# Fitting a nanobody to a DUF6984 protein

A β-sheet with exposed aromatic rings beside charged groups poses a chemical problem: a binder has to cover the greasy parts without stripping water from charges it cannot partner. That was the task for a nanobody against a DUF6984 family protein from Hymenobacter. Structures and binding effects alike were model predictions, and experiments might tell a different story.

Target: MSRPLTAKEHFLVTLLLTGTAYADQLLPCLSEQRVTEMGDGSMGSVQFYPPSVNAERRFGDAVAEVWLKDEDGMSVLVTLLVDQHGQLHELDVWKVDFSPTVNLQIPSCN

Starting nanobody: EVQLVESGGGVVQPGGSLRLSCVASRIIFSLTHMAWYRQTPGNQRDWLATILSNGITFYADSVKGRFTVSRDNAKNTVYLQMNSLRPEDTALYYCRDRLYNYWGQGTLVTVSS

Computed backbone of the complex, before any changes:
Amino acid sequence: MSRPLTAKEHFLVTLLLTGTAYADQLLPCLSEQRVTEMGDGSMGSVQFYPPSVNAERRFGDAVAEVWLKDEDGMSVLVTLLVDQHGQLHELDVWKVDFSPTVNLQIPSCN
Amino acid sequence: EVQLVESGGGVVQPGGSLRLSCVASRIIFSLTHMAWYRQTPGNQRDWLATILSNGITFYADSVKGRFTVSRDNAKNTVYLQMNSLRPEDTALYYCRDRLYNYWGQGTLVTVSS
């Protein structure tokens, strides 16, 4: 079932879009975006709803990425992807040992 | 459909070396991140190392300095070079991919004195 972005997700997408060619188009629409949680082992990846009709686009165009740390010190790569039309596709959250994210450490968040 | 096949396991004395291979088929190997794990009977699989599609590597503290992960995208293969092997490294070794979250069948490494 789809849901709005959480506060952490909204912050991450804002961080990743800022300074990219997509910022002017996509930032104003974030509060209206909906996502579904991906079955990726509780790492936190979400797919933007409705999904692209072409499933292969999930490896598509990475807009930006950032390296973060989880609470346990393990590195987490967060990547924002867009589809072939330049619309939000996926927020990929991948912890490098594939374990669940405990508490992703986000700069500027308390 | 997706297959990951580990090989290179065997019996080795403490202090010895082995190189494991994991050959992937039916995936876009150049875009995927790969990881190595090991498992002893009755225990969970332990993460050992990760190699990104661009070659950046991460290691568990227990194997850092002794194990090296590498990849050859032309051969759809990831390698685990294991040096300075110890009896506690005896385990079934698995590879895993990020794109499809598939596991191989494992290759057995036995380190015995």

Numbering runs sequentially along each chain, rather than by an antibody scheme. Every mutation was in the nanobody, and each trial was built on and compared with the running best, initially the starting sequence.

## Trial 1: p.Ile28Thr and p.His33Val

Both mutations fell in CDR1, where Ile28 had no lasting contact and His33 rested against target Trp94. The pair was predicted to be very harmful and was dropped. No reliable pose emerged, leaving the cause unclear.

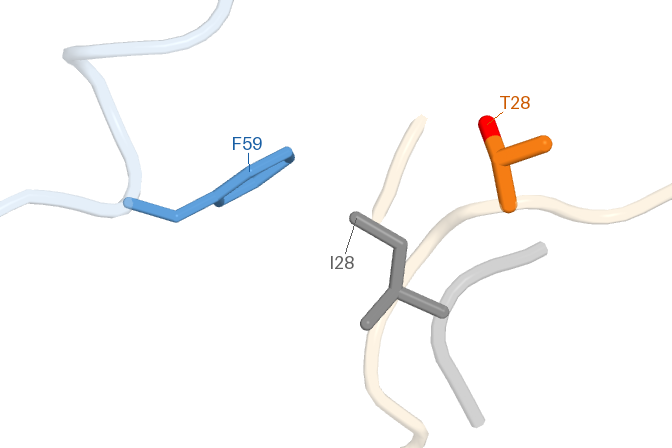
Mutation p.Ile28Thr is overlaid on the earlier pose near target Phe59, with the old side chain gray, the new orange and the target blue. Throughout, dashed lines are the polar contacts of just the one model drawn; the discussion ignores those that don't recur across predictions.

## Trial 2: p.Arg96Tyr

In CDR3, Arg96 lay against target Phe98. Tyrosine here was predicted to be helpful, giving a new running best. It touched target Trp94 as well as Phe98, and the pose shifted, moving the binder's His33 from target Trp94 to Leu77. A neutral ring probably suited these aromatic neighbors better than a charge did.

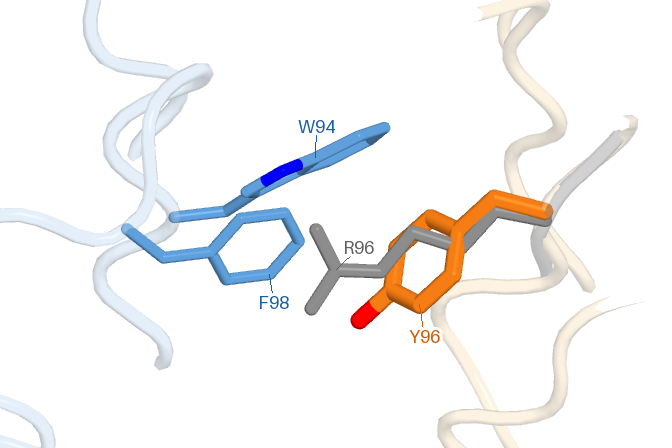
Mutation p.Arg96Tyr is shown by target Trp94 and Phe98, with the old binder overlaid on the new pose.

## Trial 3: p.Asn54Ser and p.Phe58Leu

In CDR2, Asn54 grazed target Glu65, and Phe58 leaned on target Trp67. Together the mutations were predicted to be helpful, and both were kept. Leu58 retained the Trp67 contact, while Ser54 found no stable partner. The binder's His33 gained a hydrogen bond to target Thr79 and its Leu31 reached target Phe59, suggesting better seating, though neither mutation could take sole credit.

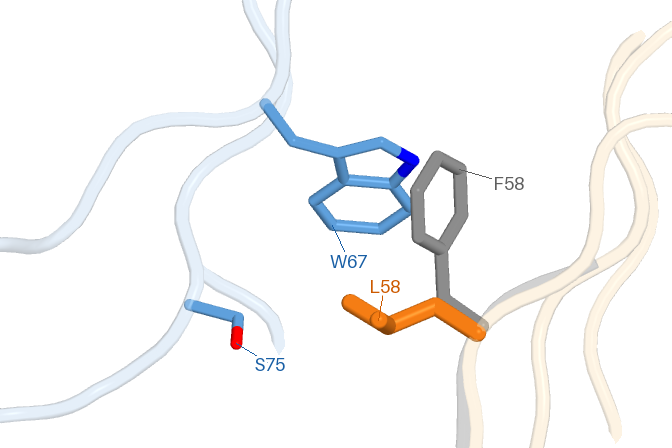
Mutation p.Phe58Leu appears beside target Trp67 and Ser75.

## Trial 4: p.Leu58Phe and p.Arg98Lys

Leu58 touched target Trp67. Arg98, in CDR3, formed a salt bridge with target Asp92, hydrogen-bonded to the Val93 backbone and lay along Trp94. Predicted to be very harmful, the pair was discarded. Phe58 still met Trp67, and Lys98 kept the salt bridge but lost the backbone bond. The binder's His33 also lost contacts, so preserving charge apparently did not preserve the fit.

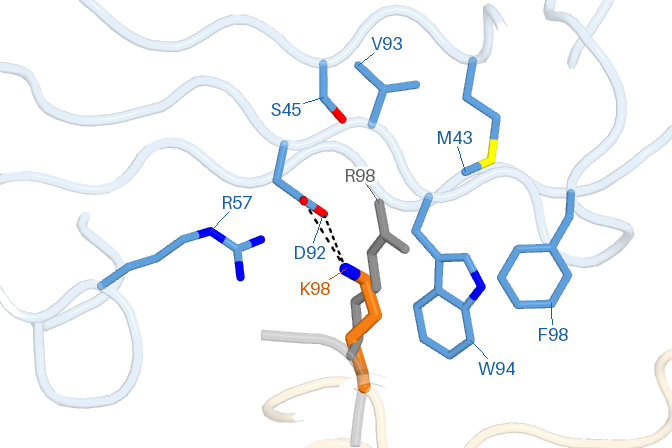
Mutation p.Arg98Lys is drawn with target Asp92, Val93 and Trp94.

## Trial 5: p.Ser53Tyr and p.Tyr96Leu

Ser53 in CDR2 brushed target Glu65, while Tyr96 spanned target Trp94 and Phe98. This combination was predicted to be severely harmful. Leu96 reached both rings and Tyr53 met target Phe59 and Gly60, but the binder's His33 lost its bond to target Thr79. Either the added bulk or the missing ring may have unsettled the fit.

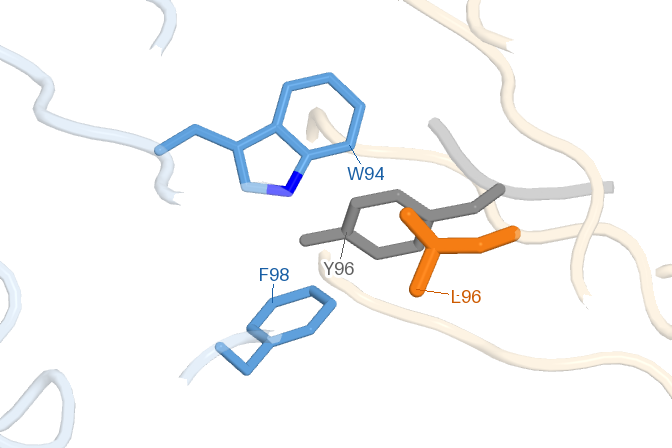
Mutation p.Tyr96Leu is seen against target Trp94 and Phe98.

## Trial 6: p.Ile56Val and p.Arg98Gly

Ile56 in CDR2 skimmed target Trp67, and Arg98 engaged target Asp92, Val93 and Trp94. Shortening both was predicted to be very harmful. The complex could not be placed with confidence. Glycine may have left Trp94 uncovered and loosened the loop.

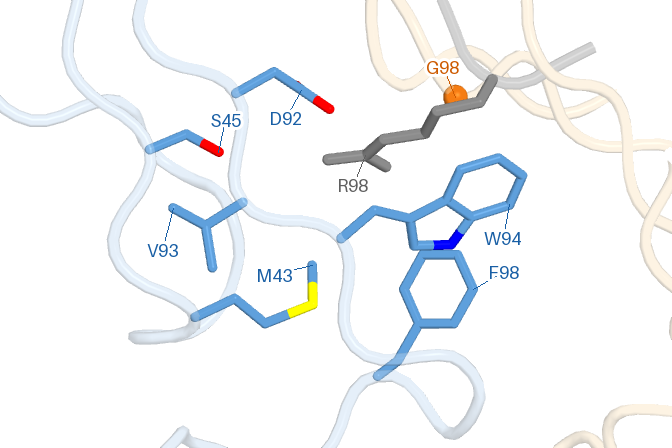
Mutation p.Arg98Gly is shown near target Asp92, Val93 and Trp94.

## Trial 7: p.Ser53Val and p.Arg98Lys

Ser53 only grazed target Glu65, whereas Arg98 had its salt bridge, backbone bond and ring contact. These mutations were predicted to be strongly harmful, with no dependable pose. Lysine, shared with trial 4, was a plausible cause.

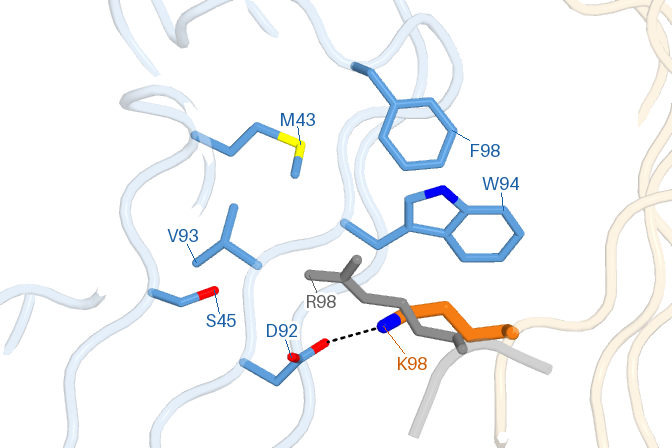
Mutation p.Arg98Lys appears among target Asp92, Val93 and Trp94.

## Trial 8: p.Thr50Ile and p.Tyr96Val

Thr50 in CDR2 touched target Trp67 and Trp94, and Tyr96 touched target Trp94 and Phe98. The prediction was again very harmful. Ile50 traded Trp67 for target Val96, while the binder's new valine scarcely reached Phe98. Its framework Tyr37 also lost Trp94, suggesting poorer coverage of the aromatic patch.

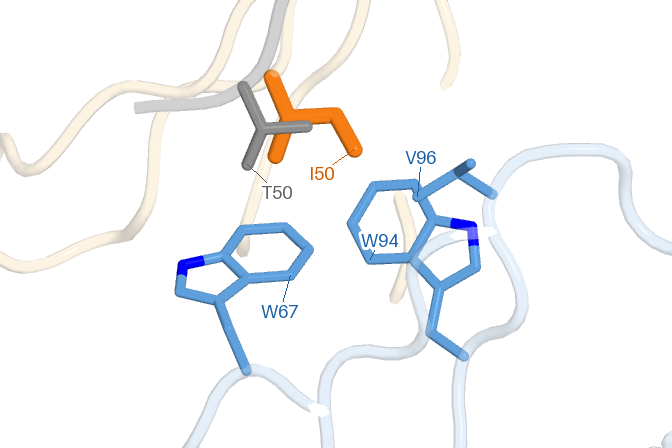
Mutation p.Thr50Ile is drawn with target Trp67, Trp94 and Val96.

## Trial 9: p.Leu52Tyr and p.Leu58Asn

In CDR2, Leu52 sat against target Glu65 and Leu77, and Leu58 against target Trp67. Replacing both was predicted to be very harmful and yielded no trustworthy pose. Tyrosine may have crowded its site, or asparagine may have covered the tryptophan poorly.

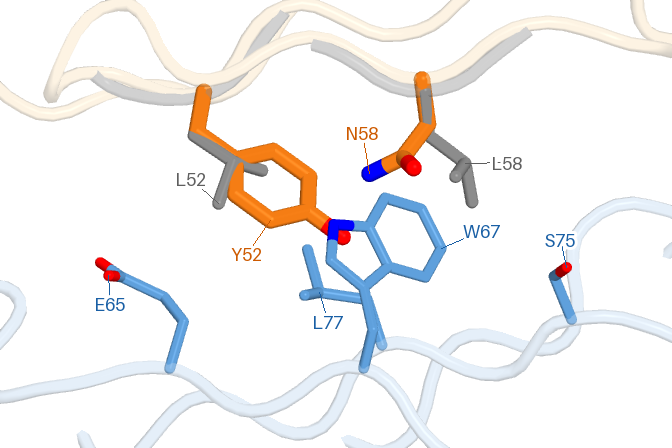
Mutations p.Leu52Tyr and p.Leu58Asn are overlaid on the earlier pose by target Glu65, Trp67 and Leu77.

## Trial 10: p.Leu99Lys and p.Asn101Asp

In CDR3, Leu99 nestled among target Phe59, Thr79 and Leu81, while Asn101 had no regular partner. Introducing two charges was predicted to be severely harmful. Neither new residue held a contact, and the binder's Tyr100 lost target Phe59. Lysine probably could not replace leucine on this largely nonpolar patch.

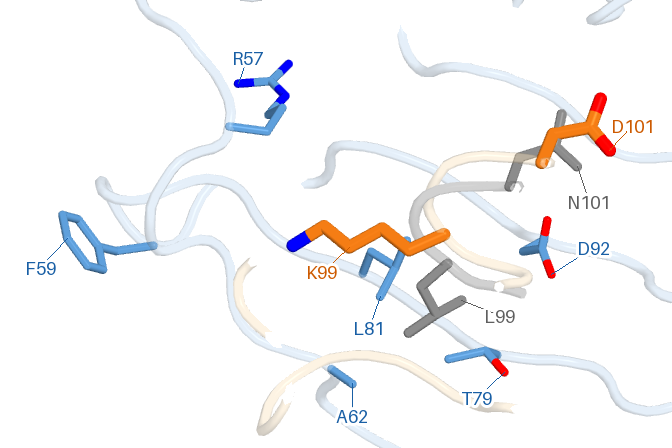
Mutations p.Leu99Lys and p.Asn101Asp appear with target Phe59, Thr79 and Leu81.

## Trial 11: p.Leu58Phe and p.Arg98Ile

Leu58 met target Trp67, and Arg98 met target Asp92, Val93 and Trp94. The pair was predicted to be harmless but no improvement, so the running best stood. Phe58 kept Trp67, and Ile98 kept only Trp94. Framework Trp47 of the binder gained both tryptophans, perhaps offsetting the lost polar bonds.

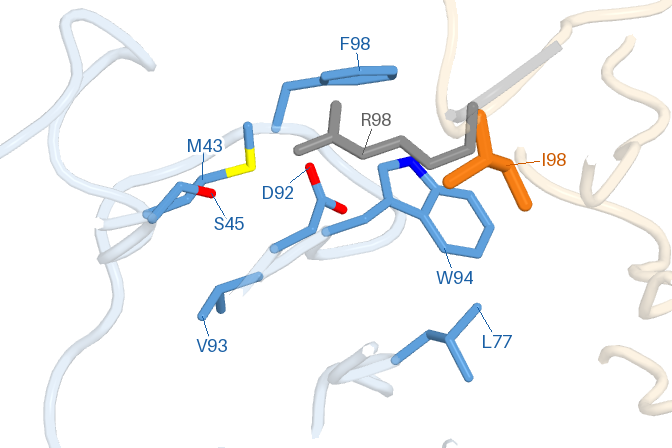
Mutation p.Arg98Ile is shown beside target Asp92 and Trp94.

## Trial 12: p.Arg98Leu

Here only Arg98, the partner of target Asp92, Val93 and Trp94, changed. Leucine was predicted to be harmful, though less so than the earlier setbacks. It retained just Trp94, while the binder's Tyr96 lost that ring and His33 lost target Thr79. Being hydrophobic seemed insufficient, and shape probably mattered too.

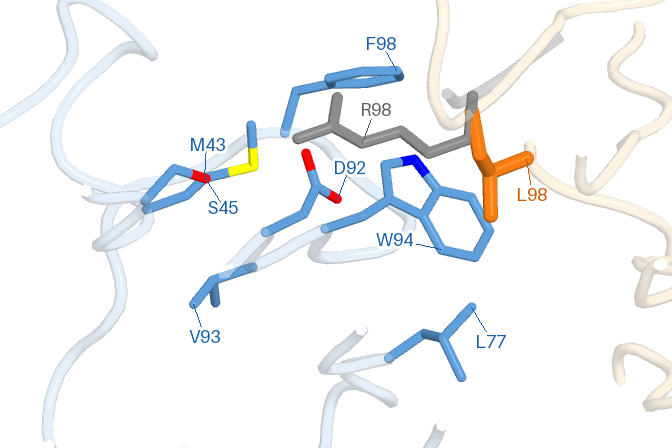
Mutation p.Arg98Leu is seen near target Asp92 and Trp94.

## Trial 13: p.Arg98Lys

Lysine alone now replaced Arg98, with its links to target Asp92, Val93 and Trp94. It was predicted to be very harmful, enough to account for trials 4 and 7. The salt bridge and ring contact survived, but the backbone bond vanished and the binder's His33 left target Glu65 and Leu77. Since isoleucine was tolerated without that bond, lysine's flexible, charged tip may itself have fitted badly.

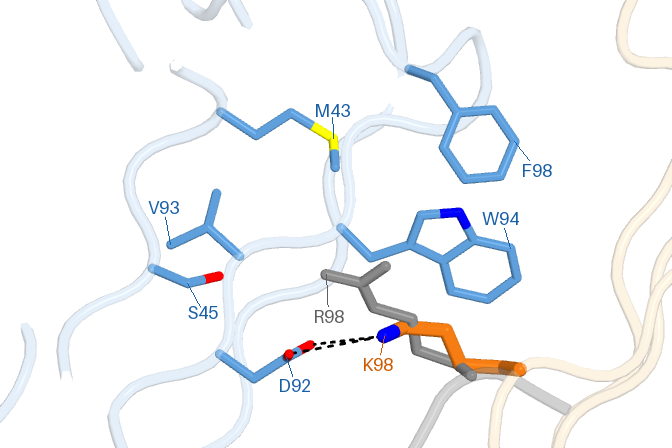
Mutation p.Arg98Lys is drawn by target Asp92, Val93 and Trp94.

## Trial 14: p.Leu52Ser and p.Arg98Ile

Leu52 lay against target Glu65 and Leu77, and Arg98 still bridged to target Asp92 beside Val93 and Trp94. This pair was predicted to be helpful and became the running best. Ser52 hydrogen-bonded to Glu65, as did the binder's Ser54, while Ile98 and framework Trp47 touched target Trp94. Hydroxyls around the carboxylate and hydrophobic groups against the ring plausibly outweighed the lost salt bridge, although neither mutation was tested alone.

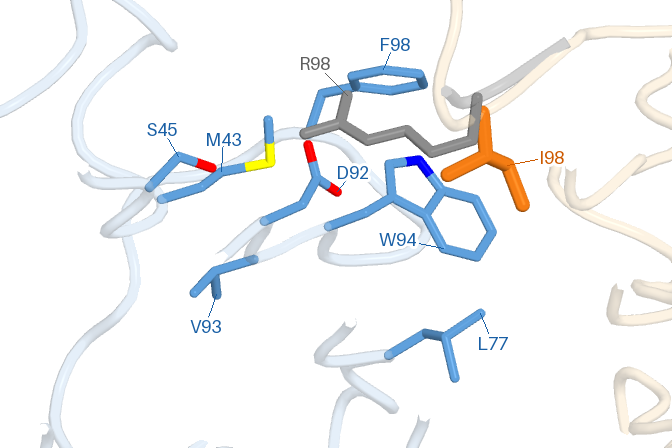
Mutation p.Arg98Ile appears with target Leu77, Asp92 and Trp94.

## Trial 15: p.Ala35Tyr

Ala35 in CDR1 sat against target Trp94. Enlarging it was predicted to be very harmful, and no credible pose remained. There was probably no room for a ring.

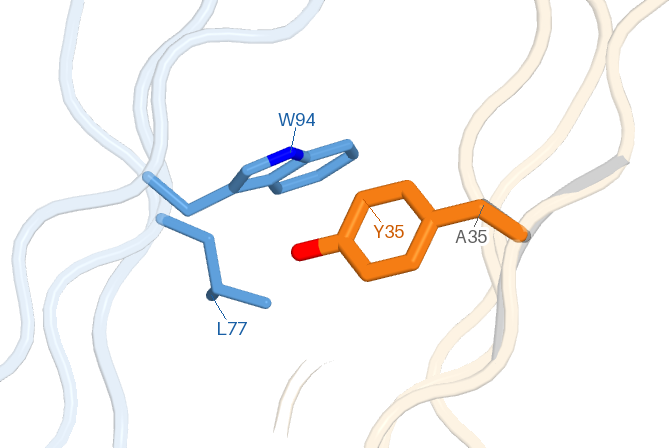
Mutation p.Ala35Tyr is overlaid on the earlier pose beside target Leu77 and Trp94.

## Trial 16: p.Leu58Phe and p.Ile98Phe

Leu58 and Ile98 contacted target Trp67 and Trp94, respectively. Two phenylalanines were predicted to be strongly harmful, leaving the pose uncertain. The binder had tolerated Phe58 in trial 11, so crowding at position 98 seemed likelier.

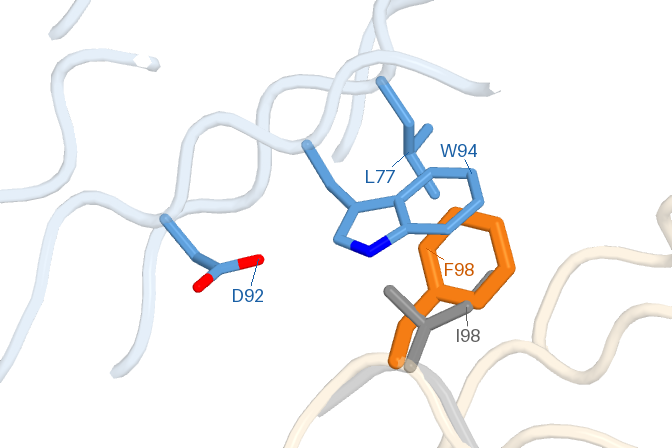
Mutation p.Ile98Phe is shown among target Leu77, Asp92 and Trp94.

## Trial 17: p.Ser53Met and p.Tyr100Gly

Ser53 brushed target Glu65, and Tyr100 in CDR3 rested on target Arg58 and Phe59. The pair was predicted to be harmless, without benefit, and was not kept. Met53 reached target Ala62, while Gly100 only skimmed Arg58. Either the tyrosine contributed little or methionine compensated.

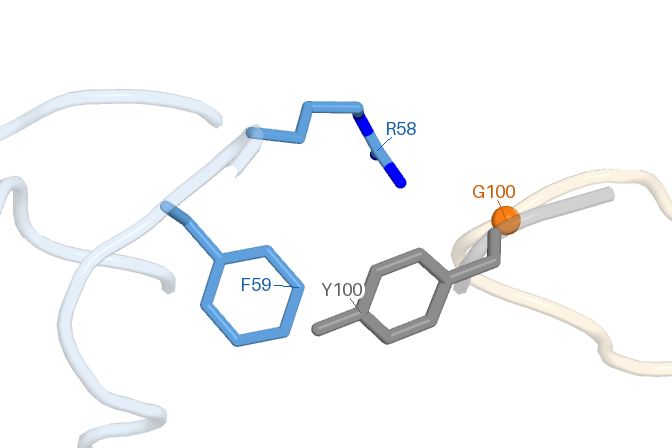
Mutation p.Tyr100Gly is seen by target Arg58 and Phe59.

## Trial 18: p.Ile56Tyr

Ile56 lightly touched target Glu65 and Trp67. Tyrosine was predicted to be harmless, leaving the running best unchanged. It met Trp67 more fully, but the contacts did not explain why that brought no gain.

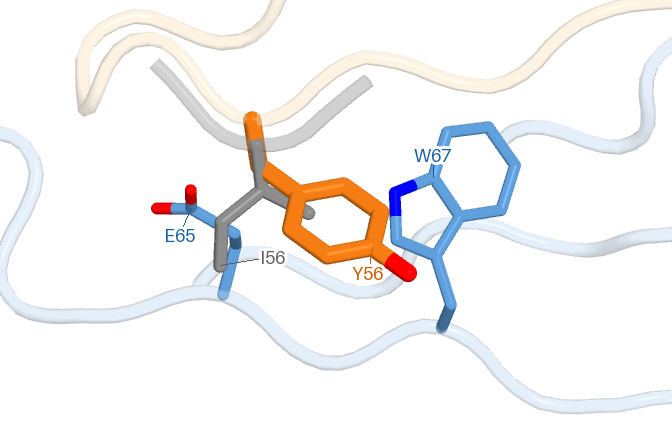
Mutation p.Ile56Tyr is drawn near target Glu65 and Trp67.

## Trial 19: p.Leu99Ser

Leu99 touched target Phe59, Thr79 and Asp92, and its backbone hydrogen-bonded to target Arg58. Serine was predicted to be very harmful. It made only a backbone bond to target Arg57, and the binder's Leu31 and Tyr100 both lost Phe59. As with lysine, removing the hydrophobic side chain apparently undid this corner.

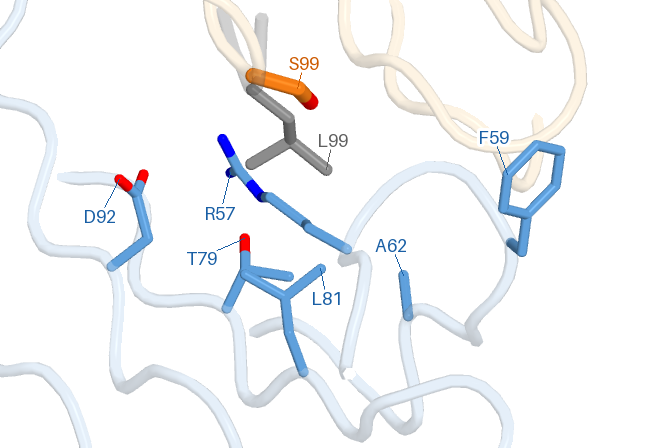
Mutation p.Leu99Ser appears with target Arg57, Phe59 and Thr79.

## What the predictions favored

The overall best came from trial 14 and carried p.Leu52Ser, p.Asn54Ser, p.Phe58Leu, p.Arg96Tyr and p.Arg98Ile. It was predicted to be far better than the start, with a confidently modelled interface.

Final nanobody: EVQLVESGGGVVQPGGSLRLSCVASRIIFSLTHMAWYRQTPGNQRDWLATISSSGITLYADSVKGRFTVSRDNAKNTVYLQMNSLRPEDTALYYCYDILYNYWGQGTLVTVSS

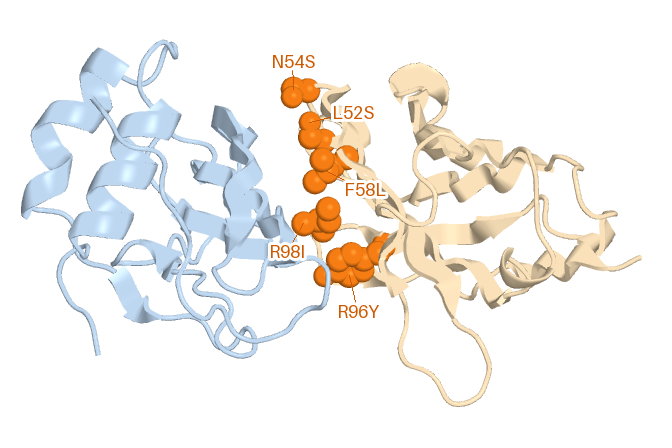
The final complex shows the target in pale blue, the binder in pale orange and the changed side chains as orange spheres.

The predictions favored closely fitted cover for target Trp94 and Phe98: an aromatic ring at binder position 96, a small residue at 35 and isoleucine at 98, supported by framework Tyr37 and Trp47. Target Phe59 called for hydrophobic Leu99, and target Trp67 was met by the binder's Thr50 and Leu58. On the polar side, the favored design offered Ser52 and Ser54 to target Glu65, and His33 to target Thr79. Binder positions 56 and, less certainly, 100 appeared tolerant.

The predictions argued against bulk at binder position 35, polar or charged residues at 99, and lysine, leucine or probably glycine and phenylalanine at 98. A salt bridge to target Asp92 proved neither necessary nor sufficient in these models.